The surface this binder covered, on a lipoprotein from Corynebacterium, was made of loops. It offered two aromatic side chains to pack against, a pair of acidic residues beside them, and a small greasy patch of valine and leucine.

The target sequence: MLKKRLAVIIPLTALTLASCSTENALESHLSSADQSSHQSLNLRSIYGDEWVEFAIVCPYAPKDTVEAELQLEDTPVPRFGFDETQSILVLKSTSSNTEWISFKRTHIVDLCPVLSDYDISFRPTDSTLDFVFNLKNNVWEPTN

The starting design, a helical minibinder of 81 residues: EEEEEEETEEERRRRFKEEIWEWIERLRRIIRDRYPEYYGELEEIISPDVDPEDLSDEELEELLEKVRRLLIEAEREARKQ

Backbone model:
């Protein structure tokens, strides 16, 4: 059967506005940072006080796995997961709205430098997140 | 209109199997390129001679899960050094 009405009818406001405003913030911060030093940052300071938790979703994590681990429904995760080019930052608001921000793993930051290193769980956005620049891969990578 | 009619359940199954196989091939390439020491285990999971058209959807999904688990294991071992 068909779902011809998906593209236009889907409420766009929460997804598009937040995506446009927030997708560049972490990249902008890291792209201007001194590559020879580690960067300690706070996602709440970068994305705003409305975002209280975050999670990182790495390639190949299937939709049903991500949704079970994060206790979410109807996420944008593809059935077999995102492909190898992406690492995803998920922000969760106090009202339980989520924003899904995609990062190219070869451009500025790779949130998933090793797939096995990332639990799929929400963490507080006001915790310190540390990044170091990986000279071999030419991207920032989280260390914690 | 004729494309909708040609995309019967059989055509949907074929497209689904192609998608699974594309993911399997993608992960195999990553293992081959980044973790060549795991290629022997990869060949134990999925023989190089296998024809995806001979496999059921469930068999393809099982293969994908096994290859995904192998890649995750390889990533974990690489982090330990």

Every structure and every verdict on binding here came from computation, and none from an experiment.

At the start, the binder's F16, E19, I20 and L64 gathered around target F80, its L27, R68 and L71 lay against target Y60, and its W23 spanned both rings. On the first helix, binder R26 and I30 met target E84, while on the third, E75 and R79 reached target L115 and V114. Both chains had an R79, so watch which is meant. Each mutant was built on, and compared with, the best design so far, called the baseline.

With I20->A/W23->F/L71->A, the binder was predicted to bind far more readily. All three side chains got smaller. F23 still spanned target Y60 and F80 but gave up the tryptophan's contact with D83. A20 stayed against target F80, and A71 only grazed Y60, where the leucine had packed. Elsewhere, binder I72 reached target Y60, and binder R76 made a hydrogen bond to the backbone of target L115. Less bulk may have let the helices settle around the two rings, though no single mutation can take the credit. This mutant became the baseline.

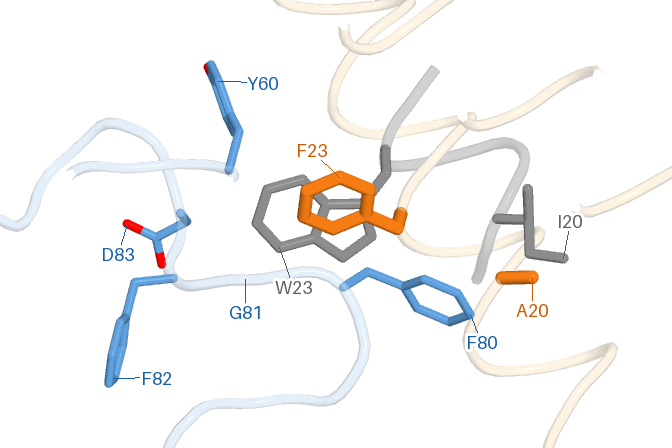
W23->F and I20->A near target Y60, F80 and D83, with old side chains in gray, new ones in orange and target residues in blue. In every panel, a dashed line is a polar contact in that particular model; some don't hold up in repeat predictions, and the text doesn't count them.

F23->R/R34->D/E65->D weakened predicted binding sharply, leaving no reliable placement on the target. In the baseline, F23 had lain against target Y60 and F80, R34 had formed a salt bridge with target E84, and E65 had no lasting contact. Putting a charge between the rings and turning a salt bridge into two facing acids were both plausible causes.

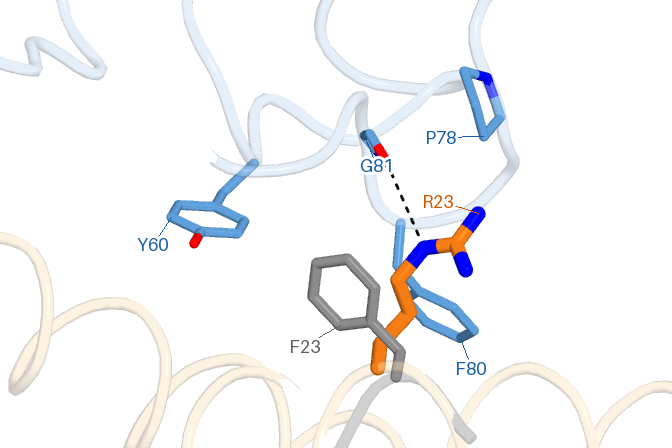
F23->R beside target Y60, P78 and F80.

Applied to the baseline, E1->N/L27->A/D51->E was predicted to be highly detrimental. Binder positions 1 and 51 sat in loops and made no steady contact before or after. L27, on the first helix, had touched target Y60, and alanine no longer did. That lost hydrophobic contact was the likeliest explanation.

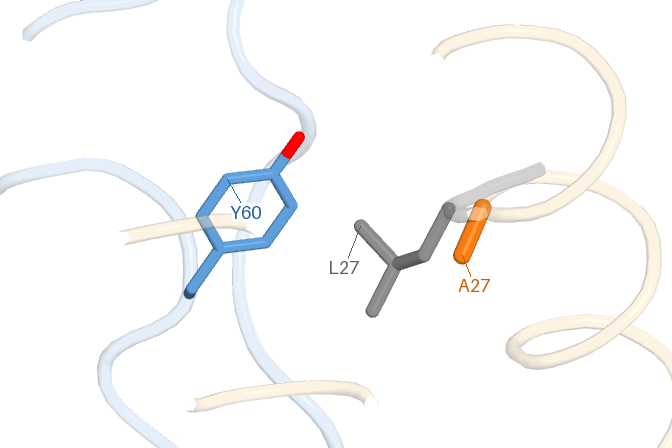
L27->A next to target Y60.

The R68->F/I72->V/R79->A mutant was modelled as a much weaker binder than the baseline. On the third helix, R68 had rested on target Y60 and P62, I72 had touched Y60 and L115, and binder R79 had formed salt bridges with target D110 and E141. The mutant had no dependable bound structure to inspect, but alanine cannot pair with acids, and valine has less reach than isoleucine.

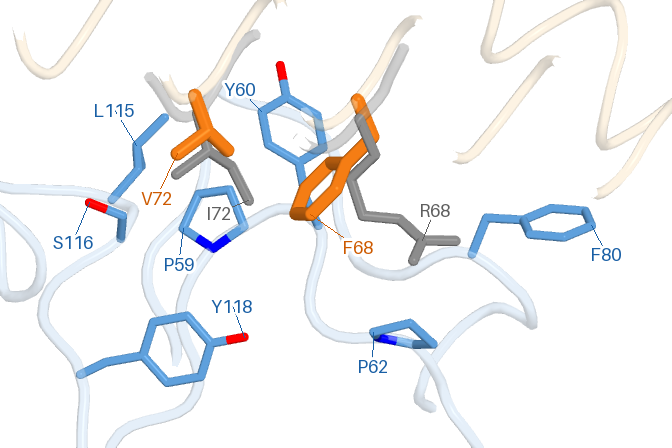
R68->F and I72->V among target Y60, P62 and L115.

The computed outcome of E75->G/R79->Q was a large loss of binding. Binder E75 had paired with target R105 and leaned on L115, while binder R79 had reached its two acidic partners despite lying near the like charge of R105. Both mutations removed a charge from this network, and glycine may also have loosened the helix. Where the mutant would sit was uncertain.

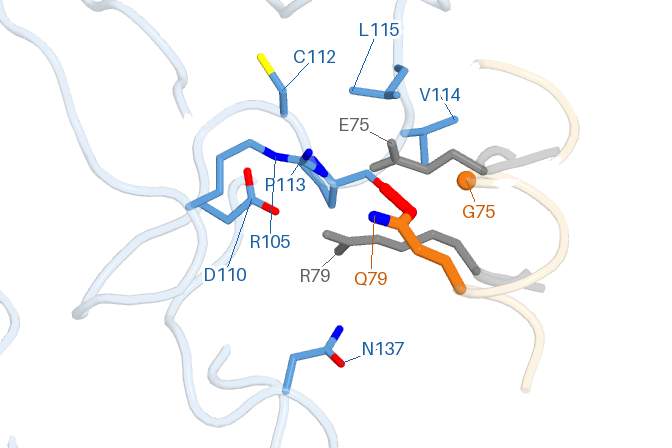
R79->Q and E75->G near target R105, D110 and L115.

L64->F/R79->E made for a far weaker predicted hit than the baseline. F64 kept the leucine's contact with target F80 and added Y60, but E79 lost the arginine's salt bridges and only brushed target P113 and V114. The salt bridges from binder E19 to target R79 and from binder R34 to target E84 also went. Reversing a charge that had faced two acids probably cost more than any extra aromatic packing could repay.

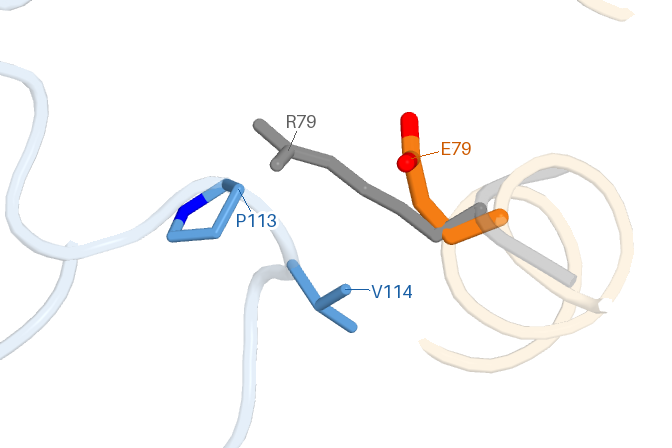
R79->E near target P113 and V114, with the old binder laid onto the new pose.

Carrying F16->Y/F23->Y/R68->Q, the binder was expected to bind much less readily. F16 had packed against target R79 and F80, F23 against both target rings, and R68 against target Y60 and P62. No convincing complex emerged to show the replacements at work. Each tyrosine added a hydroxyl, which can be costly to bury without a partner, and glutamine shortened the side chain lying along target Y60.

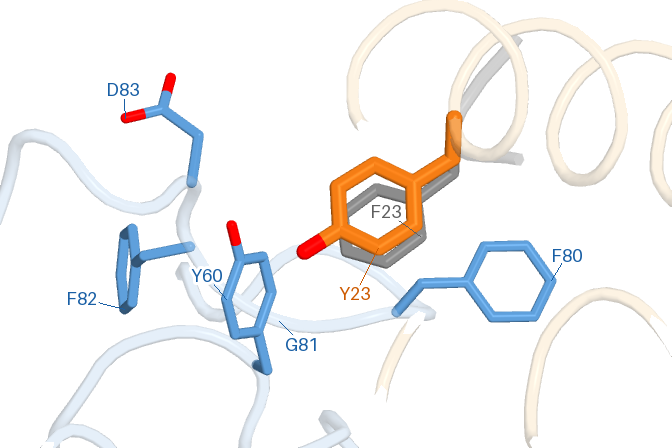
F23->Y beside target Y60, F80 and D83.

The prediction for F16->L/L64->F/E75->M was that it greatly weakened binding. The first two mutations reshaped side chains that had flanked target F80, removing one ring and adding another. Methionine could in principle keep E75's contact with target L115, but not its salt bridge to R105. With no settled position for the mutant, the contacts could not say which mattered most.

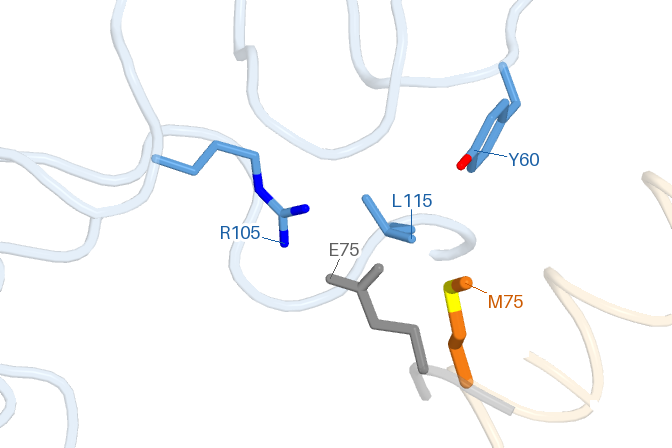
E75->M with target Y60, R105 and L115.

R26->E/R68->K/E75->Y was predicted to be roughly neutral for binding. The binder shifted on the target, however. E26 lost the arginine's salt bridge to target D83. K68 stayed against target Y60 and hydrogen bonded to its backbone, while Y75 traded the salt bridge with target R105 for packing against E84, T85, R105 and T106, plus a hydrogen bond to T106. Binder F16 and E19 left target F80, binder E22 took up with target R79 and F80, and binder R34 paired with target D83. The new contacts apparently balanced the lost ones, and the baseline was kept.

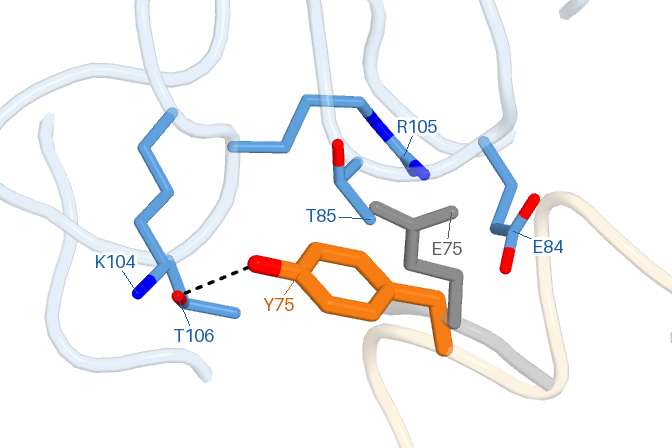
E75->Y among target E84, T85, R105 and T106, with the old binder laid onto the new pose.

The R34->H/A71->G mutant came out as a far weaker predicted binder. Histidine, shorter than arginine and mostly uncharged, lost the salt bridge to target E84. G71 skimmed target Y60 just as alanine had, so any harm there more likely came from glycine's poor fit to a helix. Either mutation could have contributed.

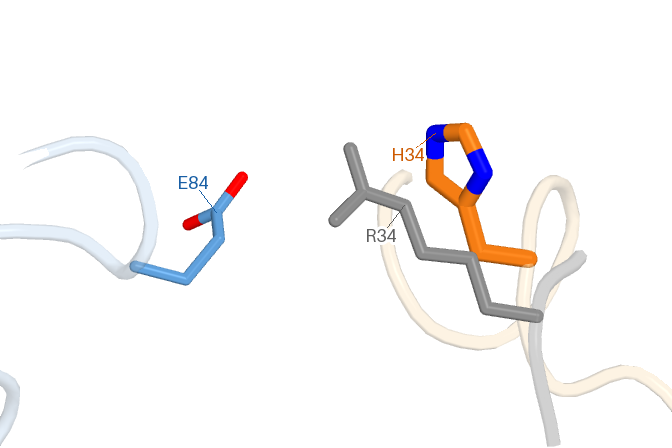
R34->H near target E84.

For L64->V/R68->W/R79->K, the result was a steep fall in modelled binding. Valine shortened a side chain that had touched target F80, and tryptophan put a broad, rigid ring where arginine had lain against target Y60 and P62. Lysine kept the charge facing target D110 and E141, but lacks the forked tip that helps arginine engage two acids. These remained suspicions, since the mutant could not be placed reliably.

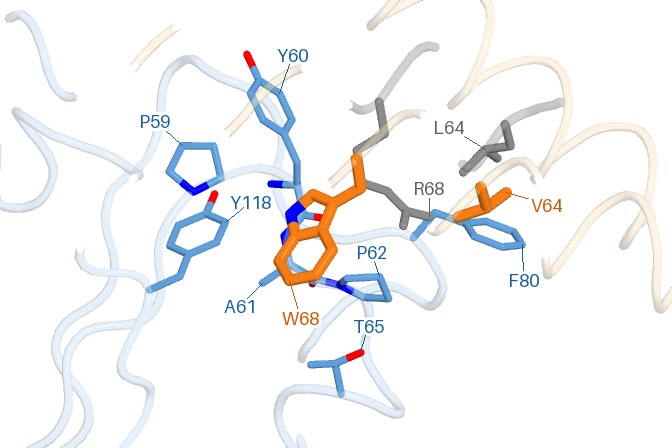
R68->W and L64->V near target Y60, P62 and F80.

The binder with R34->D/E75->R was a much poorer computed hit than the baseline. Each mutation reversed the binder's half of a salt bridge. In the baseline's position, D34 would have faced target E84 and R75 would have faced target R105. Repulsion at both sites may explain why no clear binding mode appeared.

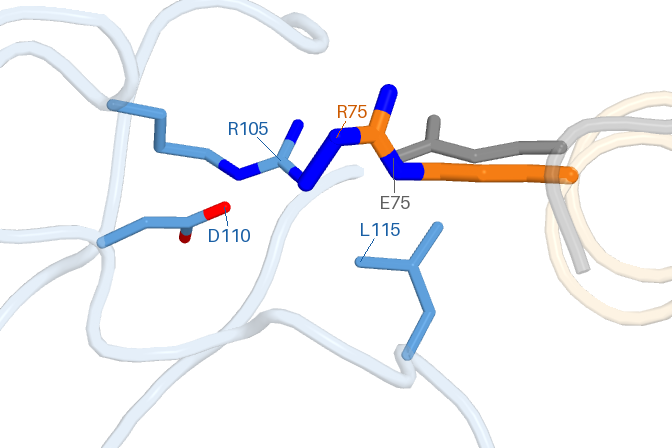
E75->R near target R105, D110 and L115.

With R26->A/E75->Q, the binder was predicted to engage the target far less readily. R26 had packed and paired with target D83, and E75 had paired with target R105. Glutamine kept glutamate's shape without its charge, while alanine kept neither feature of arginine. The mutant found no trustworthy pose, suggesting that these salt bridges were missed when nothing made up for them.

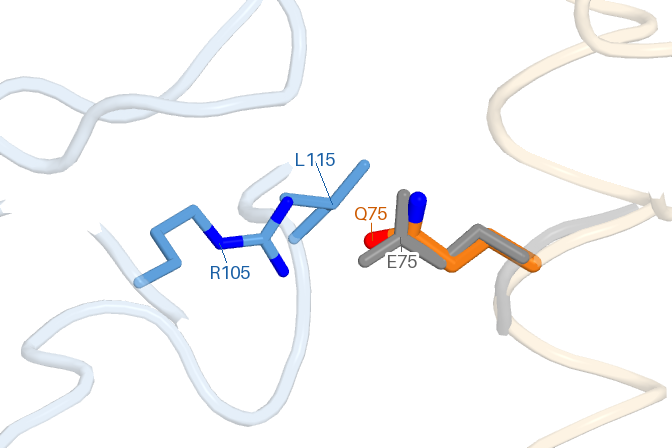
E75->Q beside target R105 and L115, with the mutant laid onto the earlier design's pose.

By the same reckoning, F16->M/E75->G/Q81->I strongly weakened predicted binding. M16 stayed against target R79 and hydrogen bonded to it through the backbone, but no longer touched F80, and binder E19 left that ring too. G75 lost both target R105 and L115. At the binder's tail, I81 kept the backbone hydrogen bond to target K136, so the losses at positions 16 and 75 seemed the likelier causes.

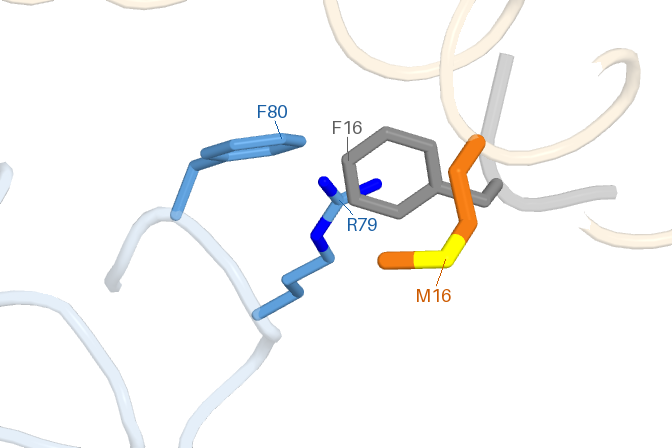
F16->M next to target R79 and F80.

F16->A/I30->Y/L64->Y was computed to be very harmful to binding. Y30 lay against target E84 as isoleucine had, and Y64 kept the contact with target F80 while adding a hydrogen bond to its backbone. But A16 lost target F80 and scarcely reached target R79, and binder E19, R34 and I72 lost their contacts with target F80, E84 and Y60, respectively. Moving bulk around the interface may have disturbed the fit as a whole.

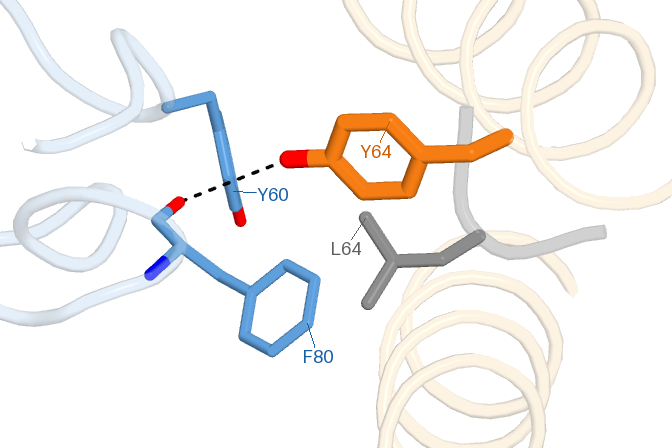
L64->Y beside target Y60 and F80.

The E2->S/E4->D/L27->I mutant was a stronger predicted binder than the baseline. Binder positions 2 and 4, in the opening loop, had no steady contact in either form, and I27 packed against target Y60 just as leucine had. Isoleucine's different branching may have suited the ring better, which would fit with the earlier loss when alanine fell short of it, but the contacts alone did not explain the gain. All three mutations were carried forward.

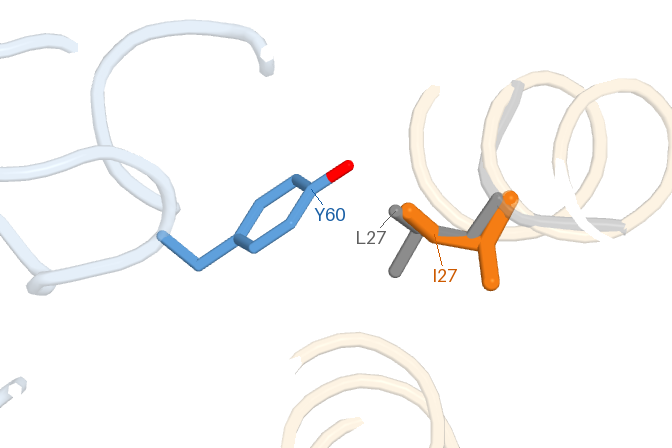
L27->I next to target Y60.

The outcome of E6->G/I30->V was a gain in predicted binding. Binder position 6, in the same loop, made no lasting contact before or after. V30, one carbon smaller than isoleucine, still rested on target E84, and binder Q81 picked up a backbone hydrogen bond to target K136, a contact also seen in some earlier designs. A slightly easier fit at position 30 was possible, though the two mutations were not separated. This mutant became the baseline.

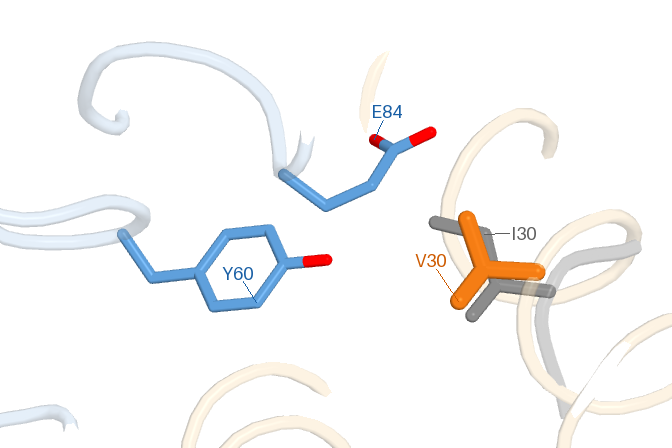
I30->V near target Y60 and E84.

E3->A/R26->H/R28->M gave a far weaker modelled hit than that baseline. Binder positions 3 and 28 had no steady target contact either way. R26 had packed against target D83 and formed salt bridges with both D83 and E84, whereas H26 made only a hydrogen bond to E84. Losing the charge beside this acidic pair was the most plausible cause, and a new hydrogen bond from binder R79 to the backbone of target P113 did not make up for it.

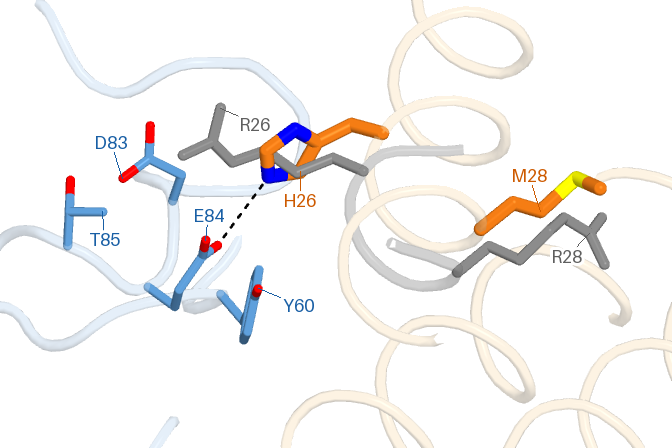
R26->H and R28->M with target Y60, D83, E84 and T85.

The best design overall therefore carried E2->S/E4->D/E6->G/I20->A/W23->F/L27->I/I30->V/L71->A, and was predicted to bind far better than the start, with a confidently modelled interface.

Its sequence: ESEDEGETEEERRRRFKEEAWEFIERIRRVIRDRYPEYYGELEEIISPDVDPEDLSDEELEELLEKVRRLAIEAEREARKQ

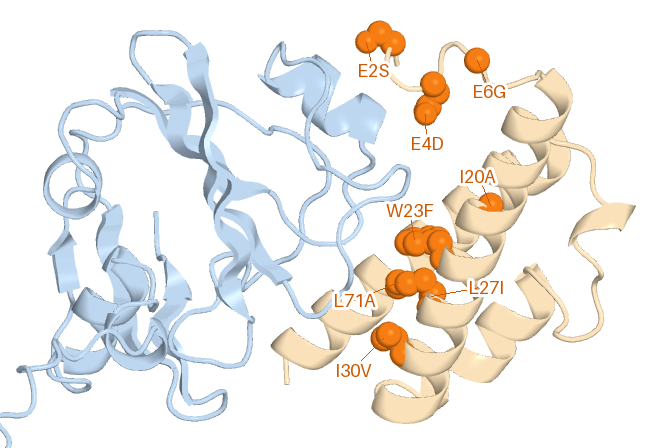
The whole final complex, with the target in pale blue, the binder in pale orange and side chains that differ from the start as orange spheres.

What the predictions favored, first, was a close hydrophobic fit around target Y60 and F80 without excess bulk. Binder F23 spanned both rings, with F16, A20 and L64 against target F80, and I27, A71 and I72 against target Y60. Binder R68 lay along Y60 too, hydrogen bonding to its backbone and pairing with target D117. Because mutations always came in groups, these preferences are best read as a set.

They also favored complementary charges around that core. On the binder's first helix, that meant E19 facing target R79, and R26 and R34 at the target's acidic D83 and E84, with a compact V30 between them. On the third helix, it meant E75 facing target R105 and R79 reaching target D110 and E141, with R76 holding the backbone of target L115.

The changes to avoid, on these predictions, were a polar or charged group at binder position 23, a side chain at 27 too short to reach the target, replacements for F16 or L64, glycine in the third helix, and the removal or reversal of paired charges. The only mutant to give up such charges and hold level did so in a shifted pose with new contacts, and it brought no predicted gain.